# Mutating a minibinder against ribosomal protein bL17

The target was large ribosomal subunit protein bL17 from Metamycoplasma arthritidis.

Target sequence: MANPKQVFRRNTEWWNHVERSLVTDLLIHGEIKTTLERAKRIKSKAEKMITLGKLNTLASRRQALKYLRLIPSKVANKDSVQYLFDTIAPKYKNRAGGYTRIIKIQNRAGDNAKMALIQLV

Starting binder: SDEEELLDLVLEFQDNMERIKKELKDEDITPEEVRRLKREFRRIMRKARRKLREFKKKVPGDLDRLIKEIEEVMEFYRNNVEELFRKAQ

All structures and binding outcomes here were computed, not measured.

## Step 1: K21E and V73I

The binder's Lys21, in helix 1, only grazed target Asn77, while Val73, in helix 3, packed against target Leu70, Ile71 and Asp79. The double mutant was predicted to be a weaker binder than the starting design. It docked differently, with Glu21 making no lasting contact and Ile73 brushing target Thr51 and Ala96. Either mutation could have been responsible.

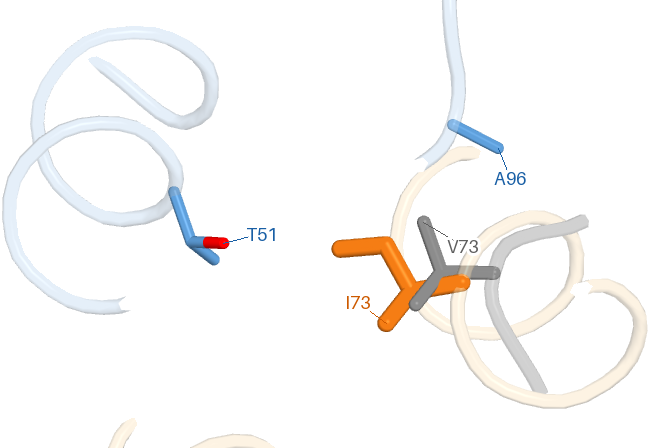
V73I, with the old binder overlaid on the new pose: old side chain gray, new one orange, target Thr51 and Ala96 blue. In every panel, a dashed line is a polar contact in that particular model; the discussion ignores those that don't recur across predictions.

## Step 2: L11M and Y77R

The binder's Leu11 (helix 1) lay against target Arg61 and Leu65, and its Tyr77 (helix 3) packed on and hydrogen-bonded to target Asp79. Together, the mutations appeared to strongly disfavor predicted binding. No reliable pose emerged, and with both helices altered, the blame could not be divided.

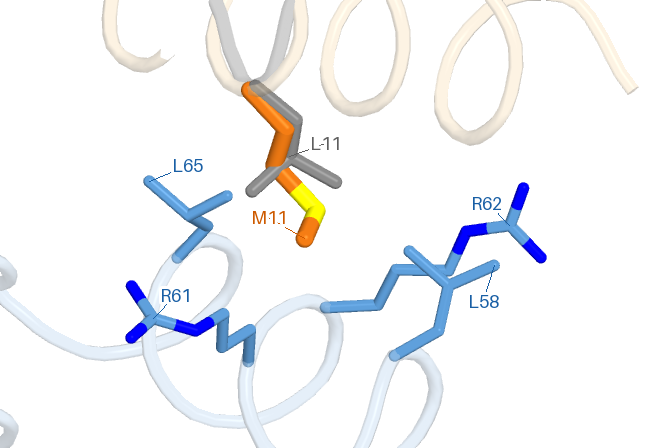
L11M beside target Leu58, Arg61, Arg62 and Leu65.

## Step 3: E3F and F76V

The binder's Glu3 hardly reached target Lys66, whereas Phe76, in helix 3, rested on the target loop at Pro72, Ser73, Lys74, Asn77 and Lys78. With both mutations, the binder was expected to bind far less tightly. It had no convincing placement. Valine probably covered too little of the loop, though E3F may have contributed.

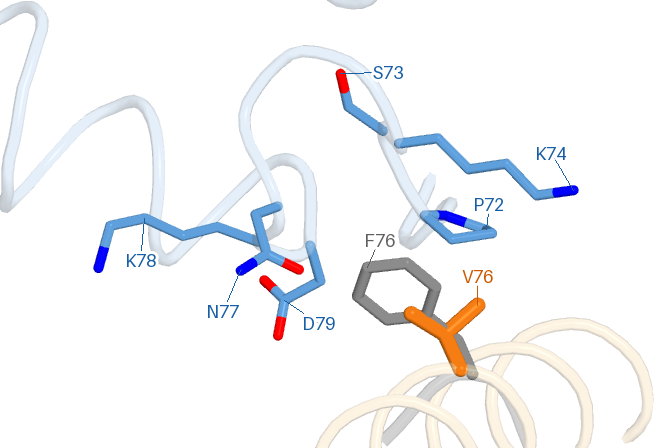
F76V overlaid on the earlier pose, near target Pro72, Asn77 and Lys78.

## Step 4: F76D

This step changed only the binder's loop-covering Phe76. With aspartate there, the modelled grip on the target was much worse, and no dependable pose remained. Nearby target lysines might seem to invite an acid, but a small carboxylate likely could not replace the ring's broad packing surface.

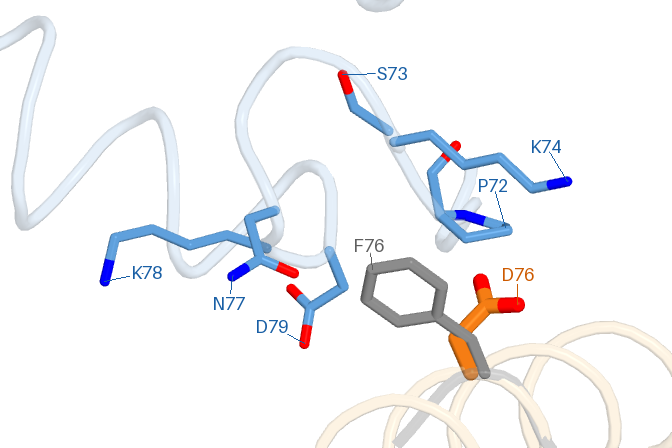
F76D overlaid on the earlier pose, near target Pro72, Lys74 and Lys78.

## Step 5: Y77R

Here the binder's Tyr77, partner of target Asp79, was mutated alone. Y77R appeared to compromise predicted binding severely, leaving the pose uncertain. Arginine can pair with aspartate, so charge did not explain this; its broad, flat guanidinium group may have fitted poorly.

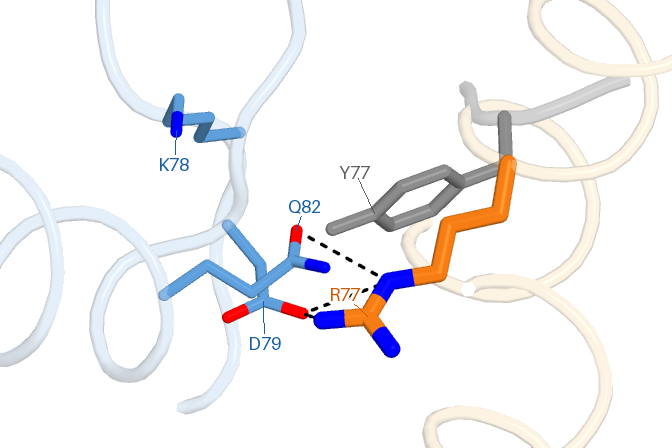
Y77R beside target Lys78, Asp79 and Gln82.

## Step 6: L11Y

The binder's Leu11 sat on the target helix bearing Arg61 and Leu65. The L11Y variant was predicted to be a far weaker binder than the current lead, still the starting design. No trustworthy complex formed, perhaps because a rigid ring was too bulky between the helices.

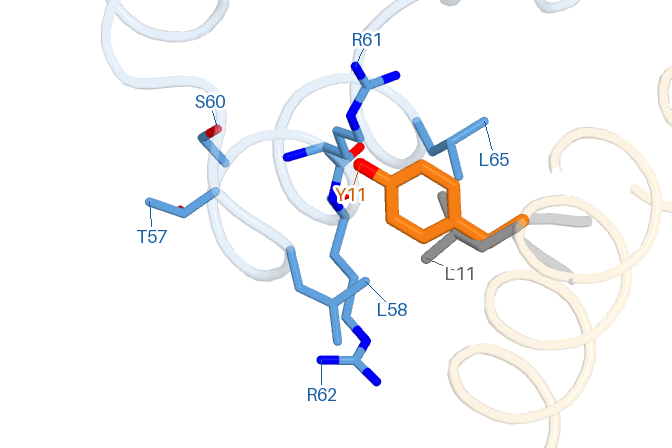
L11Y overlaid on the earlier pose, near target Leu58, Arg61, Arg62 and Leu65.

## Step 7: L11R and E72V

Leu11 was replaced again, along with the binder's Glu72, which leaned on target Pro72. The pair appeared to weigh heavily against binding in the model, and the docking was unresolved. Arg11 would have brought positive charge near target Arg61 and Arg62, a plausible problem, but neither mutation was tested alone.

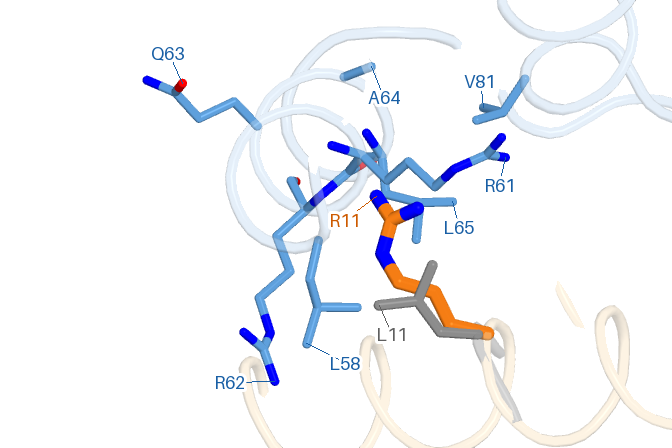
L11R overlaid on the earlier pose, near target Arg61, Arg62 and Leu65.

## Step 8: L7I

The binder's Leu7, in helix 1, packed against target Leu65 and Lys66. With L7I, the binder was expected to bind more tightly, and it became the current lead.

Ile7 kept both contacts and added target Arg62, which Leu11 now touched too. Binder Glu4 gained a salt bridge to target Lys66, and binder Arg65 a hydrogen bond to target His17. The binder lost Glu18's bridge to target Lys78 and some packing from Glu72 and Tyr77. Branching closer to the backbone may have seated helix 1 better without adding bulk.

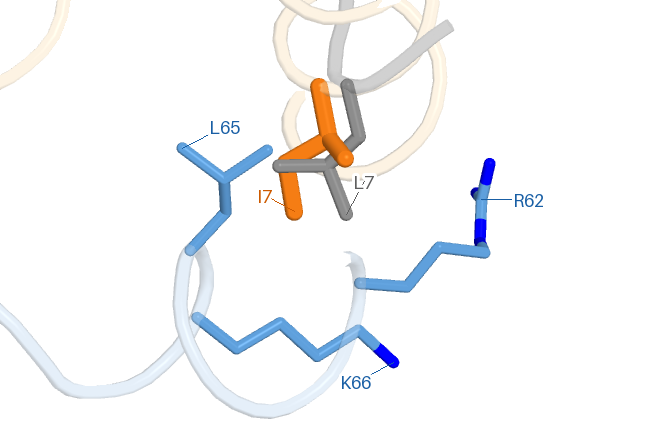
L7I against target Arg62, Leu65 and Lys66.

## Step 9: D8W and F76E

The binder's Asp8 formed a salt bridge with target Arg62, and Phe76 covered target Pro72, Asn77 and Lys78. With these mutations, the predicted hold on the target was far poorer. No credible pose was found. Losing the ring echoed F76D, although losing the bridge could also have mattered.

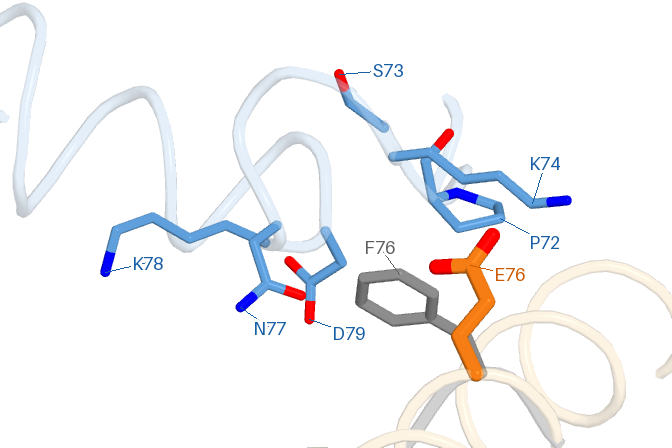
F76E overlaid on the earlier pose, near target Pro72, Asn77 and Lys78.

## Step 10: A88L

The binder's Ala88, near the end of helix 3, had no persistent target contact. A88L appeared roughly neutral for predicted binding and was not kept. Leu88 made no steady contact either, so its extra hydrophobic surface presumably had nothing to bury against.

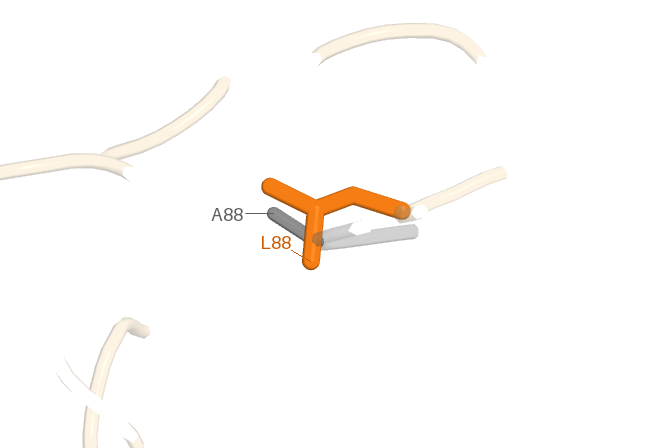
A88L, with no target residue close enough to draw.

## Step 11: E69H

The binder's Glu69, in helix 3, packed on target Arg69 and Leu70, salt-bridging the former and hydrogen-bonding to the latter's backbone. The E69H variant was computed to be a much weaker binder than the current lead. Its pose was unreliable. A shorter, mostly neutral histidine probably could not do both of the carboxylate's jobs.

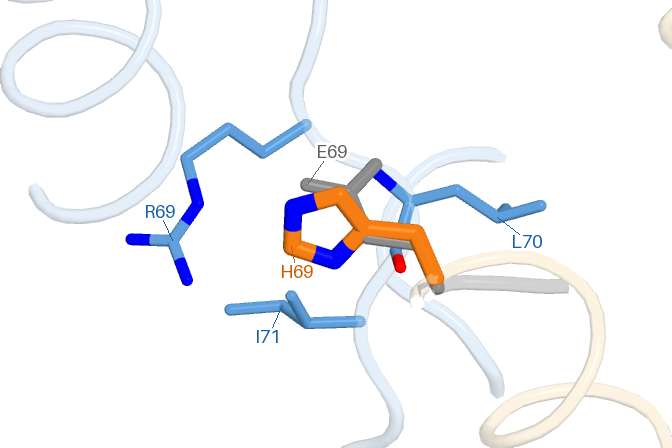
E69H overlaid on the earlier pose, near target Arg69, Leu70 and Ile71.

## Step 12: N80T

The binder's Asn80, in helix 3, hydrogen-bonded to target Asn77. Taken on its own, N80T appeared to favor predicted binding, and it joined L7I in the current lead.

Thr80 only skimmed target Asn77, but binder Lys21 now hydrogen-bonded to that residue's backbone. Binder Glu18 regained its bridge to target Lys78, while also coming near like-charged target Asp86. The benefit was probably indirect, with threonine letting the loop settle against helix 1.

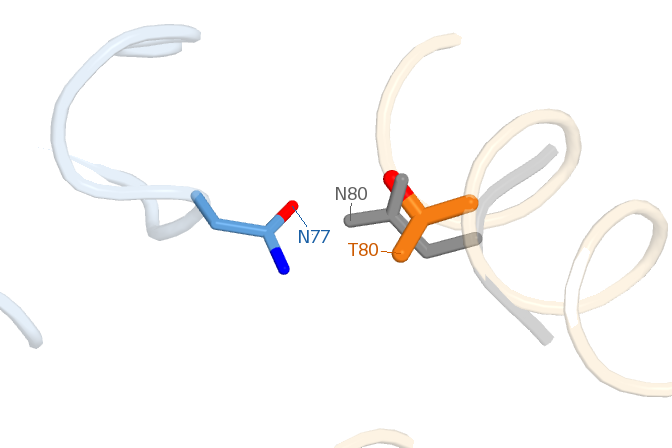
N80T beside target Asn77.

## Step 13: Q14K

The binder's Gln14, in helix 1, hydrogen-bonded to target Asp79 and packed on target Gln82. With Q14K, the binder was expected to bind much less tightly. No clear pose survived despite the chance of a salt bridge, suggesting that the amide's length and bonding geometry mattered more.

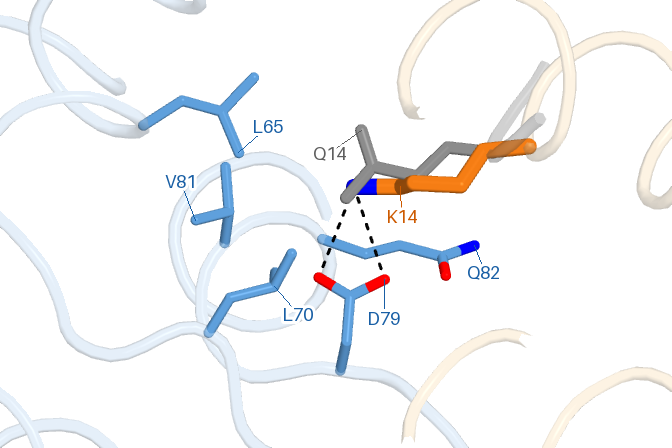
Q14K near target Leu65, Leu70, Asp79 and Gln82.

## Step 14: E4W and V10F

The binder's Glu4 bridged to target Arg62 and Lys66, and Val10 packed on target Leu65 and Leu70. With both turned aromatic, the modelled grip was worse.

Each ring touched the same partners as before, but Glu4's salt bridges were gone. So was binder Glu18's bridge to target Lys78, and binder Arg65 approached like-charged target Arg20. Poorer charge pairing was a likely cause, though crowding by Phe10 could not be excluded.

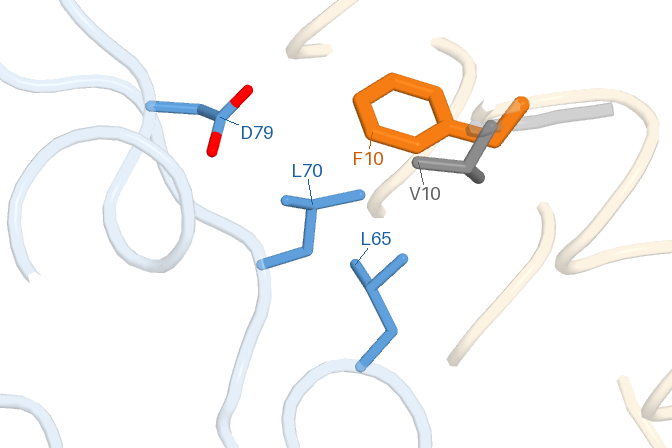
V10F beside target Leu65, Leu70 and Asp79.

## Step 15: L11F and Q14F

The binder's Leu11 now lay on target Arg62 and Leu65, with Gln14 still bonded to target Asp79. The two mutations appeared to damage predicted binding badly.

The binder shifted, putting both rings on target Lys48 and Phe11 also on target Leu52. Glu4's salt bridges and Val10's contact with target Leu70 disappeared. The original site apparently could not accommodate this pair of rings.

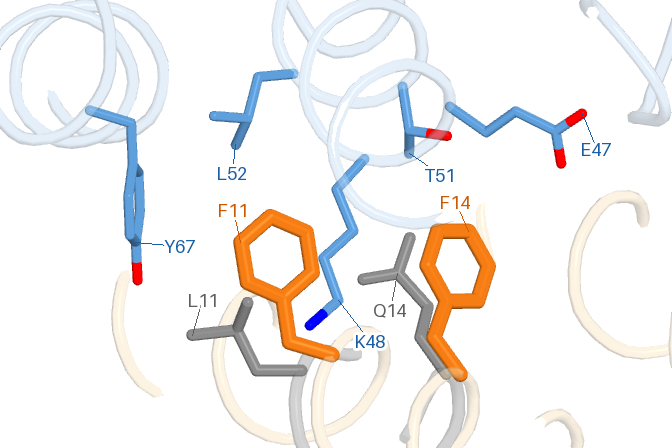
L11F and Q14F near target Lys48 and Leu52, with the old binder overlaid on the new pose.

## Step 16: K21E

In the current lead, the binder's Lys21 hydrogen-bonded to the backbone of target Asn77. The K21E variant was predicted to be a far weaker binder. It docked elsewhere, with Glu21 lacking a steady partner. Glutamate cannot donate that hydrogen bond, but Lys21 had not yet formed it in step 1, when the pose also changed, so the charge reversal may have mattered too.

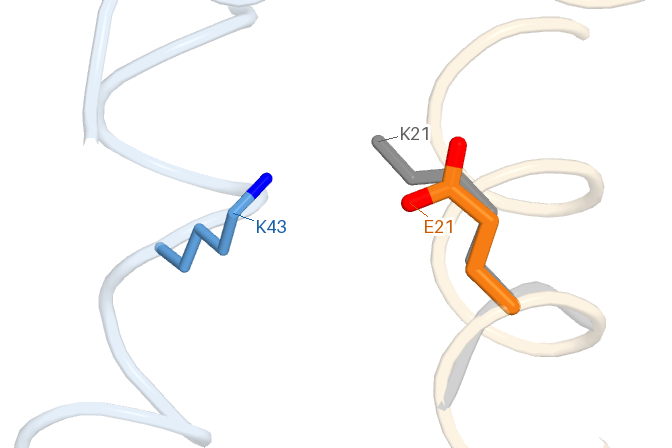
K21E near target Lys43, with the old binder overlaid on the new pose.

## Step 17: Q14F and F76S

The binder's Gln14 engaged target Asp79 and Gln82, while Phe76 spanned the target loop from Pro72 to Lys78. In combination, the mutations appeared highly unfavorable for computed binding. The pose was undetermined. Removing both an amide hydrogen bond and the ring's packing probably cost two anchors, in unknown shares.

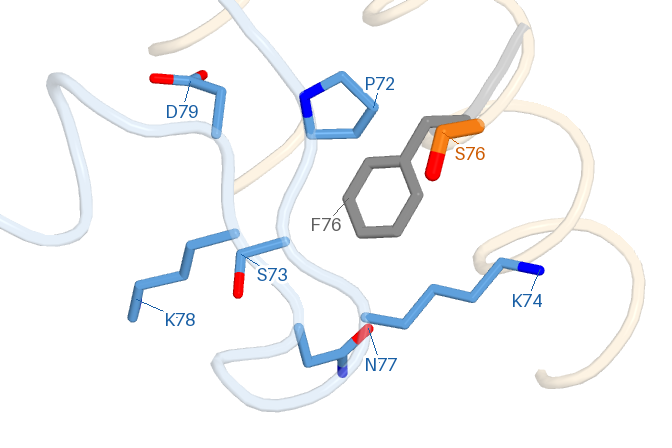
F76S overlaid on the earlier pose, near target Pro72, Asn77 and Lys78.

## Step 18: K25N and Y77K

The binder's Lys25 had no regular target contact, while Tyr77 packed on target Asp79 and hydrogen-bonded to its side chain and backbone. With both mutations, the binder was expected to bind more tightly, and both were kept.

Asn25 stayed out of contact. Binder Lys77 salt-bridged target Asp79 and hydrogen-bonded to target Gln82 and the backbone of target Asn77. Binder Glu18 gained a hydrogen bond to that asparagine, while Lys21 traded its own for packing. Slender lysine may have fitted where arginine had not, although the background differed and K25N was never separated from Y77K.

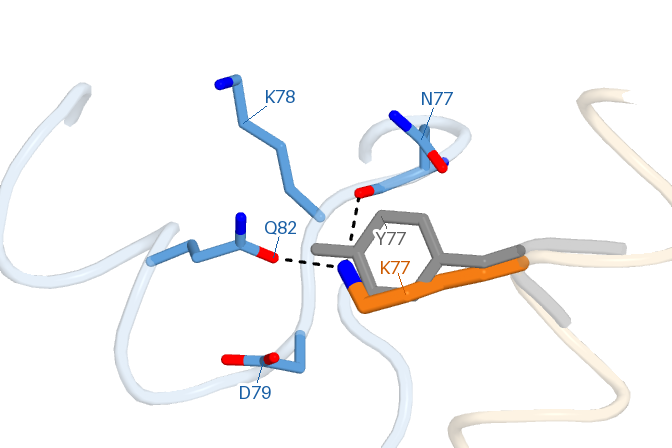
Y77K among target Asn77, Lys78, Asp79 and Gln82.

## What the predictions favored

The best design carried L7I, K25N, Y77K and N80T, and was predicted to bind far better than the start.

Final binder: SDEEELIDLVLEFQDNMERIKKELNDEDITPEEVRRLKREFRRIMRKARRKLREFKKKVPGDLDRLIKEIEEVMEFKRNTVEELFRKAQ

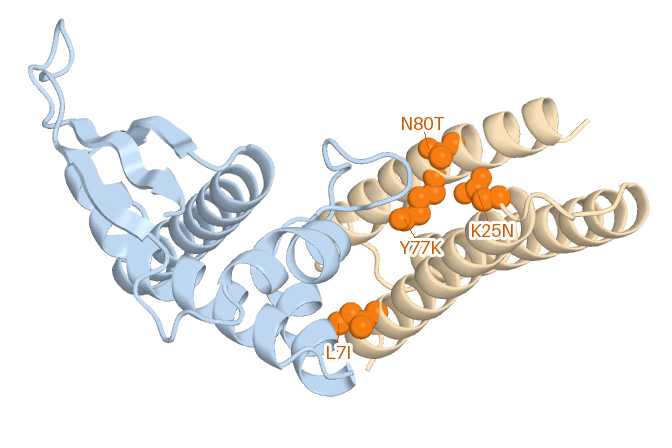
The final complex, with the target pale blue, the binder pale orange and the mutated side chains as orange spheres.

Against the target helix carrying Arg61, Arg62, Leu65 and Lys66, the predictions favored aliphatic packing from binder Ile7 and Leu11, flanked by the acids Glu4 and Asp8. Binder Val10 and Val73 covered target Leu70, and binder Glu69 held both target Arg69 and the neighboring backbone.

Along the target loop from Pro72 to Asp79, they favored the binder's Phe76 ring and a polar network of Gln14, Glu18, Lys21 and Lys77, with threonine at position 80.

They argued against aromatics at binder position 11, small or acidic residues at 76, histidine at 69 and glutamate at 21. Complementary charge alone was not enough: near target Asp79, lysine at binder position 14 and arginine at 77 both fared poorly, while lysine at 77 was part of the best design.